Variants of an antibody Fv against the CheA HPt domain

Target, the HPt domain of chemotaxis protein CheA from Borreliella burgdorferi: MEILDLENEELLGVFFEEAQNLVDILEENIMSLEDDPNNSDTIDEIFRAAHTLKGSSASLDMMELSDFTHIVEDVFDAIRDGKVNINNDLVDLLLSSLDVIKEMLALR

Starting Fv: VH: QVQLQESGPGLVKPSQTLSLTCSFSGFSIDDSDVAHGWIRQPSGKGLEWLAHIMAYGVPHYNPSLKSRLTISKDTSKNQVSLKITSVTAADTAVYFCARIEKDYDSIPSWGQGTLVTVSS VL: DIQMTQSTSSLSASVGDRVTITCRASQSIRGWLNWYQQKPGKAVKLLIYWADRLQSGVPSRFSGSGSGTDYTLTISSLQQEDFATYFCQQGSDIPFTFGQGTKLEIK

Predicted structure:
């Protein structure tokens, strides 16, 4: 059966566009933490973007994206609880991980 | 002023399809920051999230009910609809439509609810 | 599915009392916890979102706290209009799930 489902292709395109936009939001805000690590609006935006991206990961069948969003949420939950402080090593780790995610989205 | 108004059949016979419609006013259902959906509550029982639909038309369903649920939107009427197939007495509940804030998956706006009774 | 448990189904209190309602998740929900107030004949009202953020238009006597699996709603000085049923809801993972509710009654 070689029936193309144009509605499914359009839905996948919407999911990829949303995921790419959320990854861009994550990158921009994580980068800004280097210069302003206590900015609550930036921390909130990262946490919200990761939460929304987690919802997209199931639709894109991307286990690596799901794993990344869980890590981001765990880290920022710990920051919200005061258990982890933001520093440059943490920012570098998150950005390196995000570069891998960006490459995976580009292959799709 | 944001308003949500449910419309439903009141009474449905077992094995039939339950159809619900929610009309929204004071905003567009195509606002990308929100989703629209349905929660139900059997009498004296807890609330159960059923489904919601994103502005882009992407639906999300409760996995335990997914095979029986269809959510859709009609942008021209600013309406969101839910169908539940093969109903039983377990589907008797008050049905609420809801406006869901995407950033938190919180529900800042609820309809008043409409009772649907499934009776043989 | 993440089960949300409100161990107290009914709670009696007097105007002016400090009231605490608890909610426990079967696994960590990472602070994605919302609180609602339900009264007969009224639309359900969002009180607290994201564990401790007060919804616009909600009186400051309402507050939320908690992390991980354990969350609380606090009413610092109970008012006559606060007698209602209170539900928690997790927004961490689909399906979004609710506690069974805690009915707050006048003593």
């Amino acid at each position: 059966m070689e029936i193309l489902d144009l509605e499914n292709e359009e839905l996948l395109g919407v999911f990829f566009e949303e995921a790419q936009n959320l990854v861009d939001i994550l990158e921009e805000n994580i980068m800004s933490l280097e210069d302003d690590p206590n900015n609550s609006d930036t921390i909130d935006e990262i946490f919200r973007a990761a939460h929304t991206l987690k919802g997209s990961s199931a639709s894109l069948d991307m286990m690596e994206l799901s794993d990344f969003t869980h890590i981001v949420e765990d880290v920022f939950d710990a920051i919200r609880d005061g258990k982890v402080n933001i520093n440059n090593d943490l920012v570098d780790l998150l950005l390196s991980s995000l570069d891998v995610i960006k490459e995976m989205l580009a292959l799709r | 002023q944001v308003q949500l108004q449910e419309s439903g059949p009141g009474l449905v016979k077992p094995s039939q399809t339950l159809s619900l419609t929610c009309s929204f006013s004071g905003f567009s259902i195509d606002d990308s920051d929100v989703a629209h959906g349905w929660i139900r509550q059997p009498s004296g029982k807890g609330l159960e999230w059923l489904a919601h639909i994103m502005a882009y038309g992407v639906p999300h369903y409760n996995p335990s009910l997914k095979s029986r649920l269809t959510i859709s939107k009609d942008t021209s009427k600013n309406q969101v609809s839910l169908k539940i197939t093969s109903v039983t007495a377990a589907d008797t509940a008050v049905y609420f439509c809801a406006r869901i804030e995407k950033d938190y998956d919180s529900i800042p706006s609820w309809g008043q609810g409409t009772l649907v009774t499934v009776s043989s | 599915d993440i089960q949300m448990t409100q161990s107290t189904s009914s709670l009696s209190a007097s105007v002016g009392d400090r009231v605490t309602i608890t909610c426990r998740a079967s696994q960590s929900i990472r602070g994605w916890l919302n609180w609602y107030q339900q009264k007969p004949g009224k639309a359900v009202k969002l009180l607290i979102y994201w564990a401790d953020r007060l919804q616009s238009g909600v009186p400051s006597r309402f507050s939320g706290s908690g992390s991980g699996t354990d969350y609380t709603l606090t009413i610092s000085s109970l008012q006559q209009e606060d007698f209602a049923t209170y539900f928690c809801q997790q927004g961490s993972d689909i399906p979004f799930t609710f506690g069974q509710g805690t009915k707050l009654e006048i003593k």

The site is a helical surface running from nonpolar Val14 and Phe15, past Arg48, His51 and Lys54, to acidic Glu73 and Asp74. At the start, the heavy chain (HC) meets Val14 and Phe15 with CDR-H2, and Arg48 and His51 with CDR-H3. The light chain (LC) covers Asp44, Phe47, His51, Lys54 and the surface from His70 to Arg80.

Binder residues are marked HC or LC, unmarked residues are the target's, and numbering is sequential along each chain. All complexes are modeled and all binding outcomes predicted from them, with nothing measured. Each mutant is built on and compared with the incumbent, the best design so far.

1. HC p.Met54Tyr + HC p.Val58Ser + HC p.Asp103Glu is under evaluation, and the mutant is predicted to bind about as tightly as the start. HC Ser58 only grazes Phe15, where valine rested, and HC Glu103 lies against Arg48 without the aspartate's salt bridge. HC position 54 has no lasting partner before or after. Gains elsewhere, including a salt bridge from HC Lys102 to Glu18, may offset the losses. The start remains the incumbent.

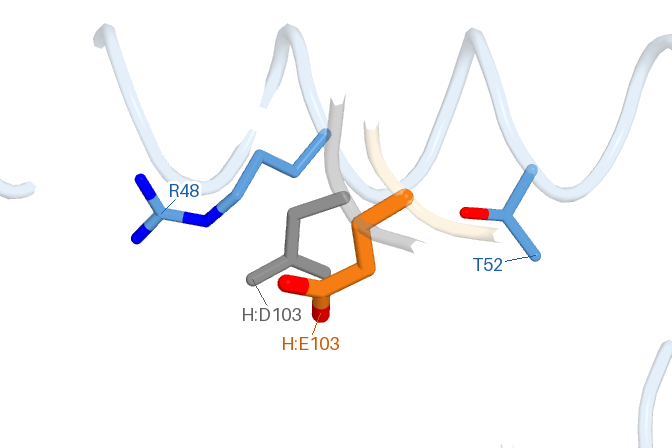
HC p.Asp103Glu beside target Arg48 and Thr52, with the old side chain gray, the new one orange and target residues blue. Dashes in these pictures mark polar contacts in a single prediction; some don't hold up in repeat predictions, and the text doesn't count them.

2. Here is what HC p.Tyr56Trp + HC p.Asp103Glu + LC p.Ser92Asp does: it leaves predicted affinity about level. HC Trp56 extends the tyrosine's contact with Val14 to Phe15, Ser56 and Leu60. HC Glu103 keeps the Arg48 salt bridge but nears Glu45, while LC Asp92 pairs with Lys54 but nears Glu73. Repulsion may cancel the gains, and nothing is kept.

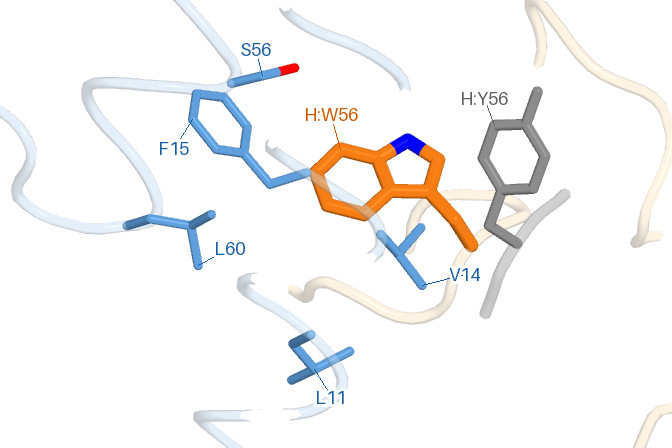
HC p.Tyr56Trp with target Leu11, Val14, Phe15, Ser56 and Leu60.

3. Under HC p.Met54Tyr alone, the interface is expected to become neither stronger nor weaker. Neither side chain holds a contact with the target. Nearby, HC Val58 gains Ser56 and Leu60 while HC Tyr56 leaves Val14. The incumbent stands.

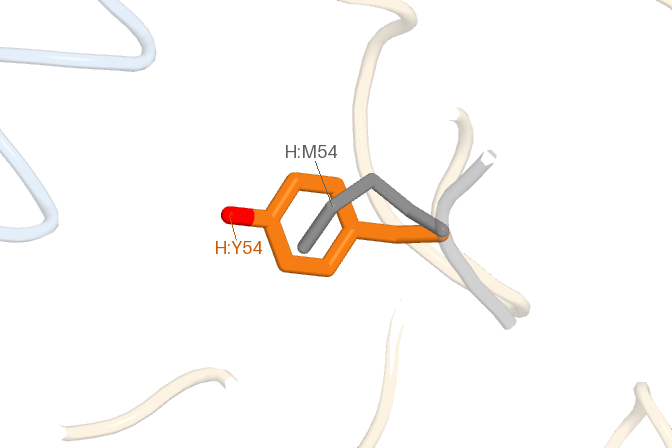
HC p.Met54Tyr, with no target residue near enough to draw.

4. For HC p.Tyr104Phe, predicted binding is essentially unchanged. Either ring leans on Arg48, suggesting that the hydroxyl adds little here. Tyrosine stays.

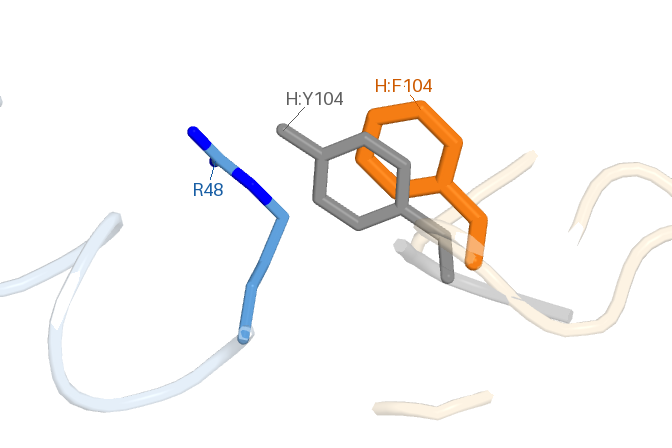
HC p.Tyr104Phe beside target Arg48.

5. The model says HC p.Val58Trp slightly strengthens the interface. Valine reaches only Phe15, whereas the indole spreads across Leu11, Leu12, Phe15 and Ser59. Covering more of this largely nonpolar patch plausibly supplies the gain. This mutant becomes the incumbent.

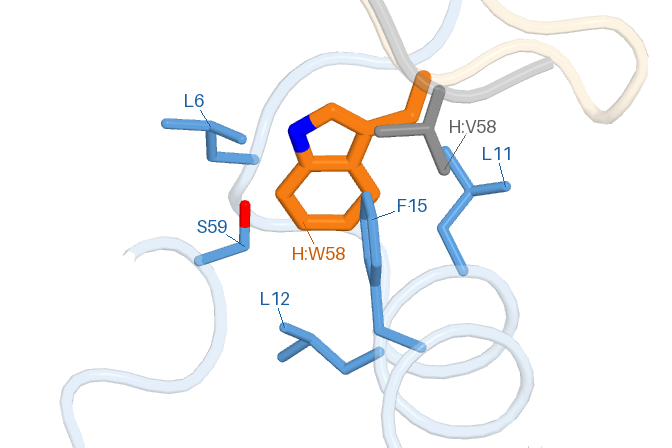
HC p.Val58Trp with target Leu6, Leu11, Leu12, Phe15 and Ser59.

6. The LC p.Arg30Tyr + LC p.Trp32Lys + LC p.Trp50Leu mutant is predicted to bind worse. LC Tyr30 replaces a salt bridge to Asp74 with a hydrogen bond. LC Lys32 pairs with Glu73 but gives up Phe47 and Arg48 and sits near the like charge of Lys54. LC Leu50 loses the tryptophan's hold on Asp44, Phe47 and Arg48. Lost aromatic packing is a likely cause, though no single change can be blamed. All three are dropped.

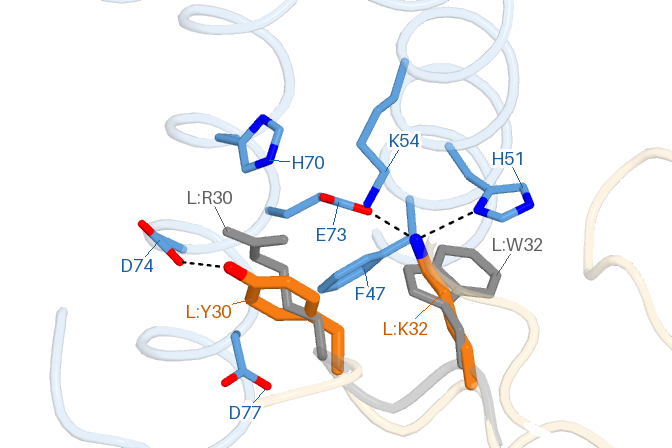
LC p.Arg30Tyr + LC p.Trp32Lys among target residues including Phe47, His51, Lys54, Glu73 and Asp74.

7. The change evaluated is HC p.Asp105Asn, and the result is a looser predicted binder than the incumbent. Both side chains hydrogen-bond to His51, so that contact does not explain the drop. A charged carboxylate may simply be the better partner for the imidazole. Aspartate stays.

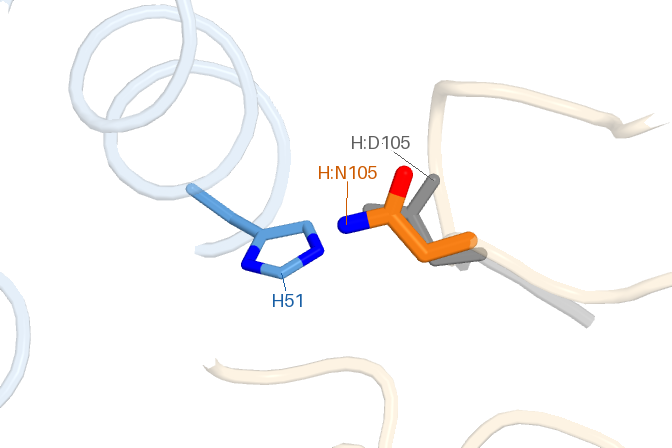
HC p.Asp105Asn beside target His51.

8. Here is what HC p.Met54Tyr + HC p.Tyr56Trp + HC p.Trp58Ser does: it raises predicted affinity. Where methionine was idle, HC Tyr54 hydrogen-bonds to the Gly55 backbone and rests on Ser56 and Ser59. HC Trp56 gives up the tyrosine's contacts with Val14 and Glu18 and covers Leu11, Phe15, Ser56 and Leu60. HC Ser58 vacates Leu11, Leu12 and Phe15, hydrogen-bonds to Ser59 and touches Leu60. Each new residue has appeared earlier without benefit, so they probably cooperate, the small serine perhaps letting both rings settle. All three pass into the new incumbent.

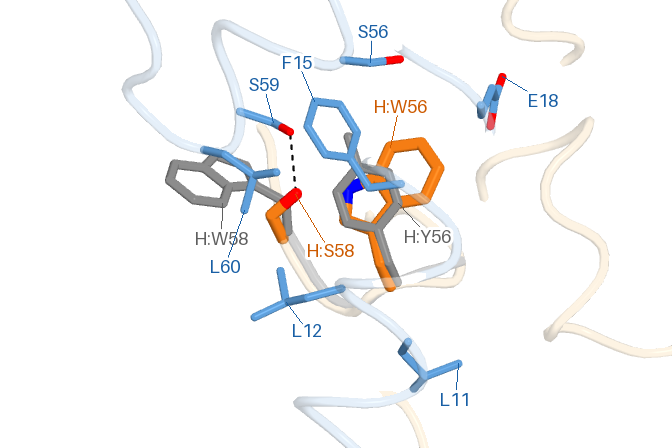
HC p.Tyr56Trp + HC p.Trp58Ser near target Leu11, Phe15, Ser56, Ser59 and Leu60, with the old binder overlaid on the new pose.

9. Under HC p.Ser32Tyr + HC p.Asp103His + LC p.Gly91Leu, the modeled interface becomes far weaker. HC Tyr32 hydrogen-bonds to Glu18, which serine only brushed. HC His103 exchanges a hydrogen bond to Thr52 for contact with Arg48, and LC Leu91 retains the backbone bond to His51. Meanwhile HC Tyr54 loses Gly55, Ser56 and Ser59. Added bulk may unseat CDR-H2, but which change is responsible is unresolved. None is kept.

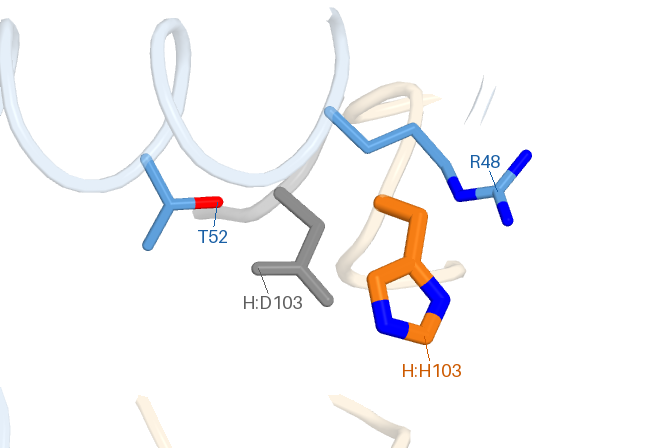
HC p.Asp103His beside target Arg48 and Thr52.

10. For LC p.Trp50Lys, predicted binding deteriorates sharply. Tryptophan lies against Asp44 and Arg48, while the mutant cannot be placed reliably, leaving its contacts unknown. Replacing a broad ring with a flexible cation near Arg48 could cost packing and add repulsion. Tryptophan stays.

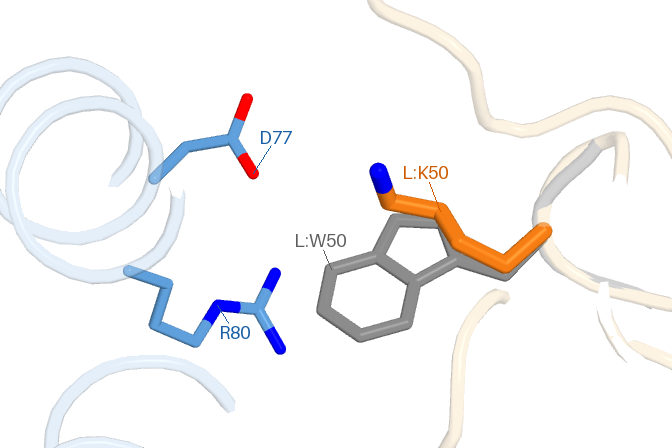
LC p.Trp50Lys with target Asp77 and Arg80, the old binder overlaid on the new pose.

11. The model says HC p.Trp56Glu weakens the interface. Glutamate touches only Val14, abandoning Leu11, Phe15, Ser56 and Leu60, and HC Tyr54 disengages too. A carboxylate seems poorly suited to this greasy patch, and the indole may help position the neighboring tyrosine. The incumbent stands.

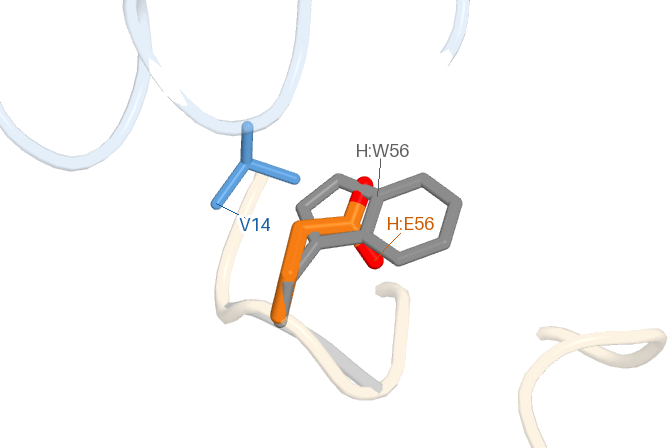
HC p.Trp56Glu with target Val14, the old binder overlaid on the new pose.

12. The HC p.Asp103Glu mutant is predicted to bind slightly better. In the incumbent, aspartate hydrogen-bonds to Thr52. Glutamate, a methylene longer, lies along Arg48 and forms a salt bridge with it. The reach may matter only in this setting: mutants 1 and 2 include the same change without net gain, but their parent's aspartate already pairs with Arg48. This mutant becomes the incumbent.

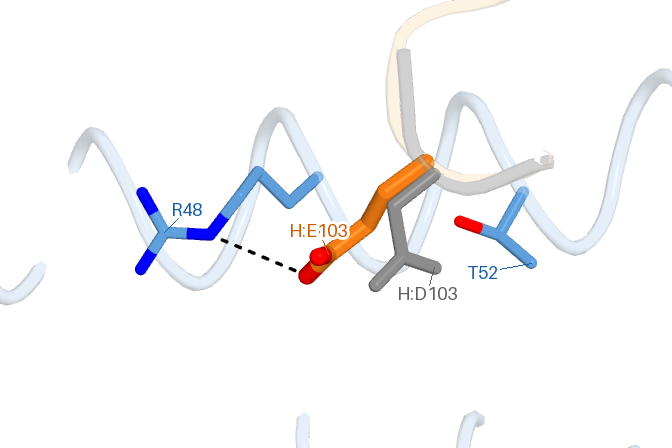
HC p.Asp103Glu beside target Arg48 and Thr52.

13. HC p.Ser32Thr is under evaluation, and the mutant is computed to bind about as tightly as the incumbent. Serine skims Val14 and Glu18, while threonine, with its extra methyl, settles against Val14. Neither this nor a new hydrogen bond from HC Tyr61 to Glu2 brings a clear benefit, perhaps because LC Arg30 loses its backbone bond to Arg80. Serine stays.

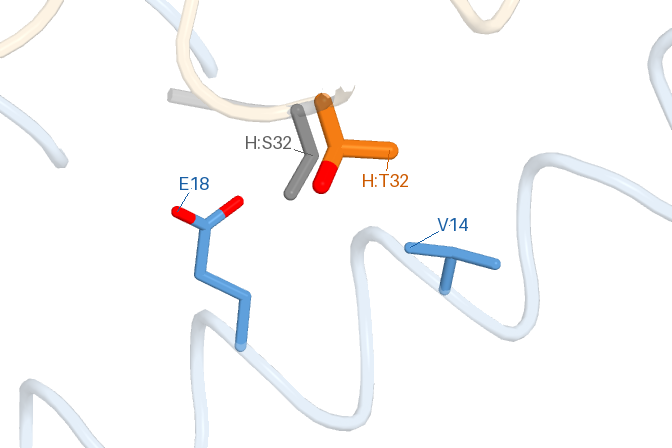
HC p.Ser32Thr beside target Val14 and Glu18.

14. Here is what HC p.Trp56Ile does: it greatly lowers predicted affinity. Isoleucine meets Leu11, Leu12 and Phe15 but misses Glu18, Ser56 and Leu60. HC Tyr54 again loses Gly55 and Ser56. Hydrophobicity alone appears insufficient, and the position probably needs a wide, flat ring to span the patch. The change is dropped.

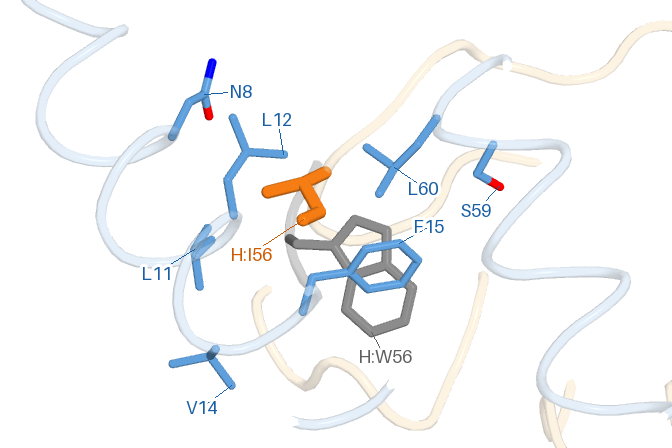
HC p.Trp56Ile among target residues including Leu11, Leu12, Phe15 and Leu60.

15. Under HC p.Ala55Phe + LC p.Trp50Tyr + LC p.Ser92Asp, the interface is expected to stay about as strong. HC Phe55 rests on Leu11 and Val14, where alanine hardly reached Leu11. LC Tyr50 loses Arg48 but hydrogen-bonds to Asp44, and LC Asp92 again gains a Lys54 salt bridge close to the like charge of Glu73. Tyrosine seems tolerable at LC position 50, although the other changes could mask a cost. The incumbent stands.

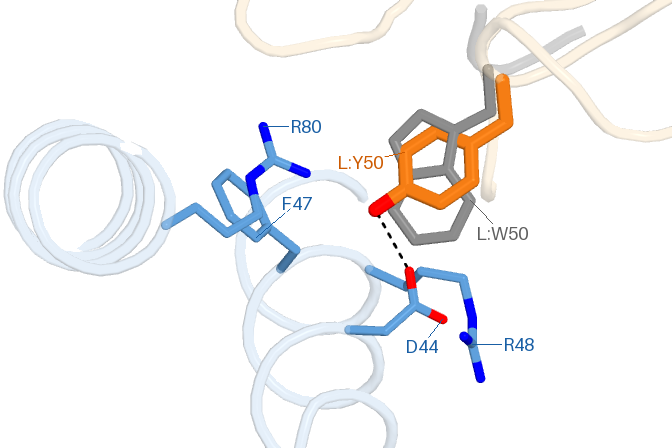
LC p.Trp50Tyr with target Asp44, Phe47, Arg48 and Arg80.

The best design overall is mutant 12, which differs from the start by HC p.Met54Tyr + HC p.Tyr56Trp + HC p.Val58Ser + HC p.Asp103Glu. Its interface is modeled with confidence, and it is predicted to bind far better than the start. Mutant 1 lacks only HC Trp56 and is level with the start, which points to that tryptophan as decisive alongside the other three changes.

Final Fv: VH: QVQLQESGPGLVKPSQTLSLTCSFSGFSIDDSDVAHGWIRQPSGKGLEWLAHIYAWGSPHYNPSLKSRLTISKDTSKNQVSLKITSVTAADTAVYFCARIEKEYDSIPSWGQGTLVTVSS VL: DIQMTQSTSSLSASVGDRVTITCRASQSIRGWLNWYQQKPGKAVKLLIYWADRLQSGVPSRFSGSGSGTDYTLTISSLQQEDFATYFCQQGSDIPFTFGQGTKLEIK

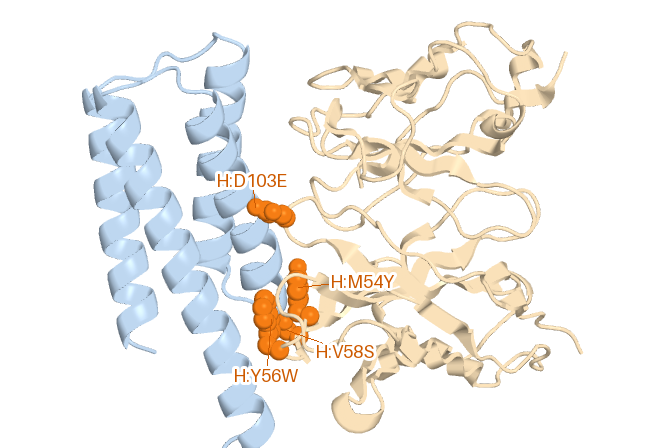
The whole final complex, with the target pale blue, the binder pale orange and side chains that differ from the start as orange spheres.

Against this target, the predictions favor a CDR-H2 that works as a unit. HC Trp56 spans Leu11, Phe15 and Leu60, HC Tyr54 bonds to the Gly55 backbone, and a small polar HC Ser58 meets Ser59. In CDR-H3 they favor acids, with aspartate over asparagine at HC 105 facing His51 and a slight preference for glutamate at HC 103 facing Arg48. Tyrosine or phenylalanine serves at HC 104.

On the light chain, they favor an aromatic ring at LC 50 over Asp44 and Arg48. LC Trp32 against Phe47 and His51, LC Arg30 paired with Asp74 and LC Arg53 paired with Asp44 also line the modeled interface, though none is tested alone.

The predictions argue against an acid or a branched aliphatic residue at HC 56, lysine at LC 50, and removing the charge at HC 105. They also disfavor, as groups, replacing LC Arg30 along with both interface LC tryptophans, and enlarging HC 32, HC 103 and LC 91 together.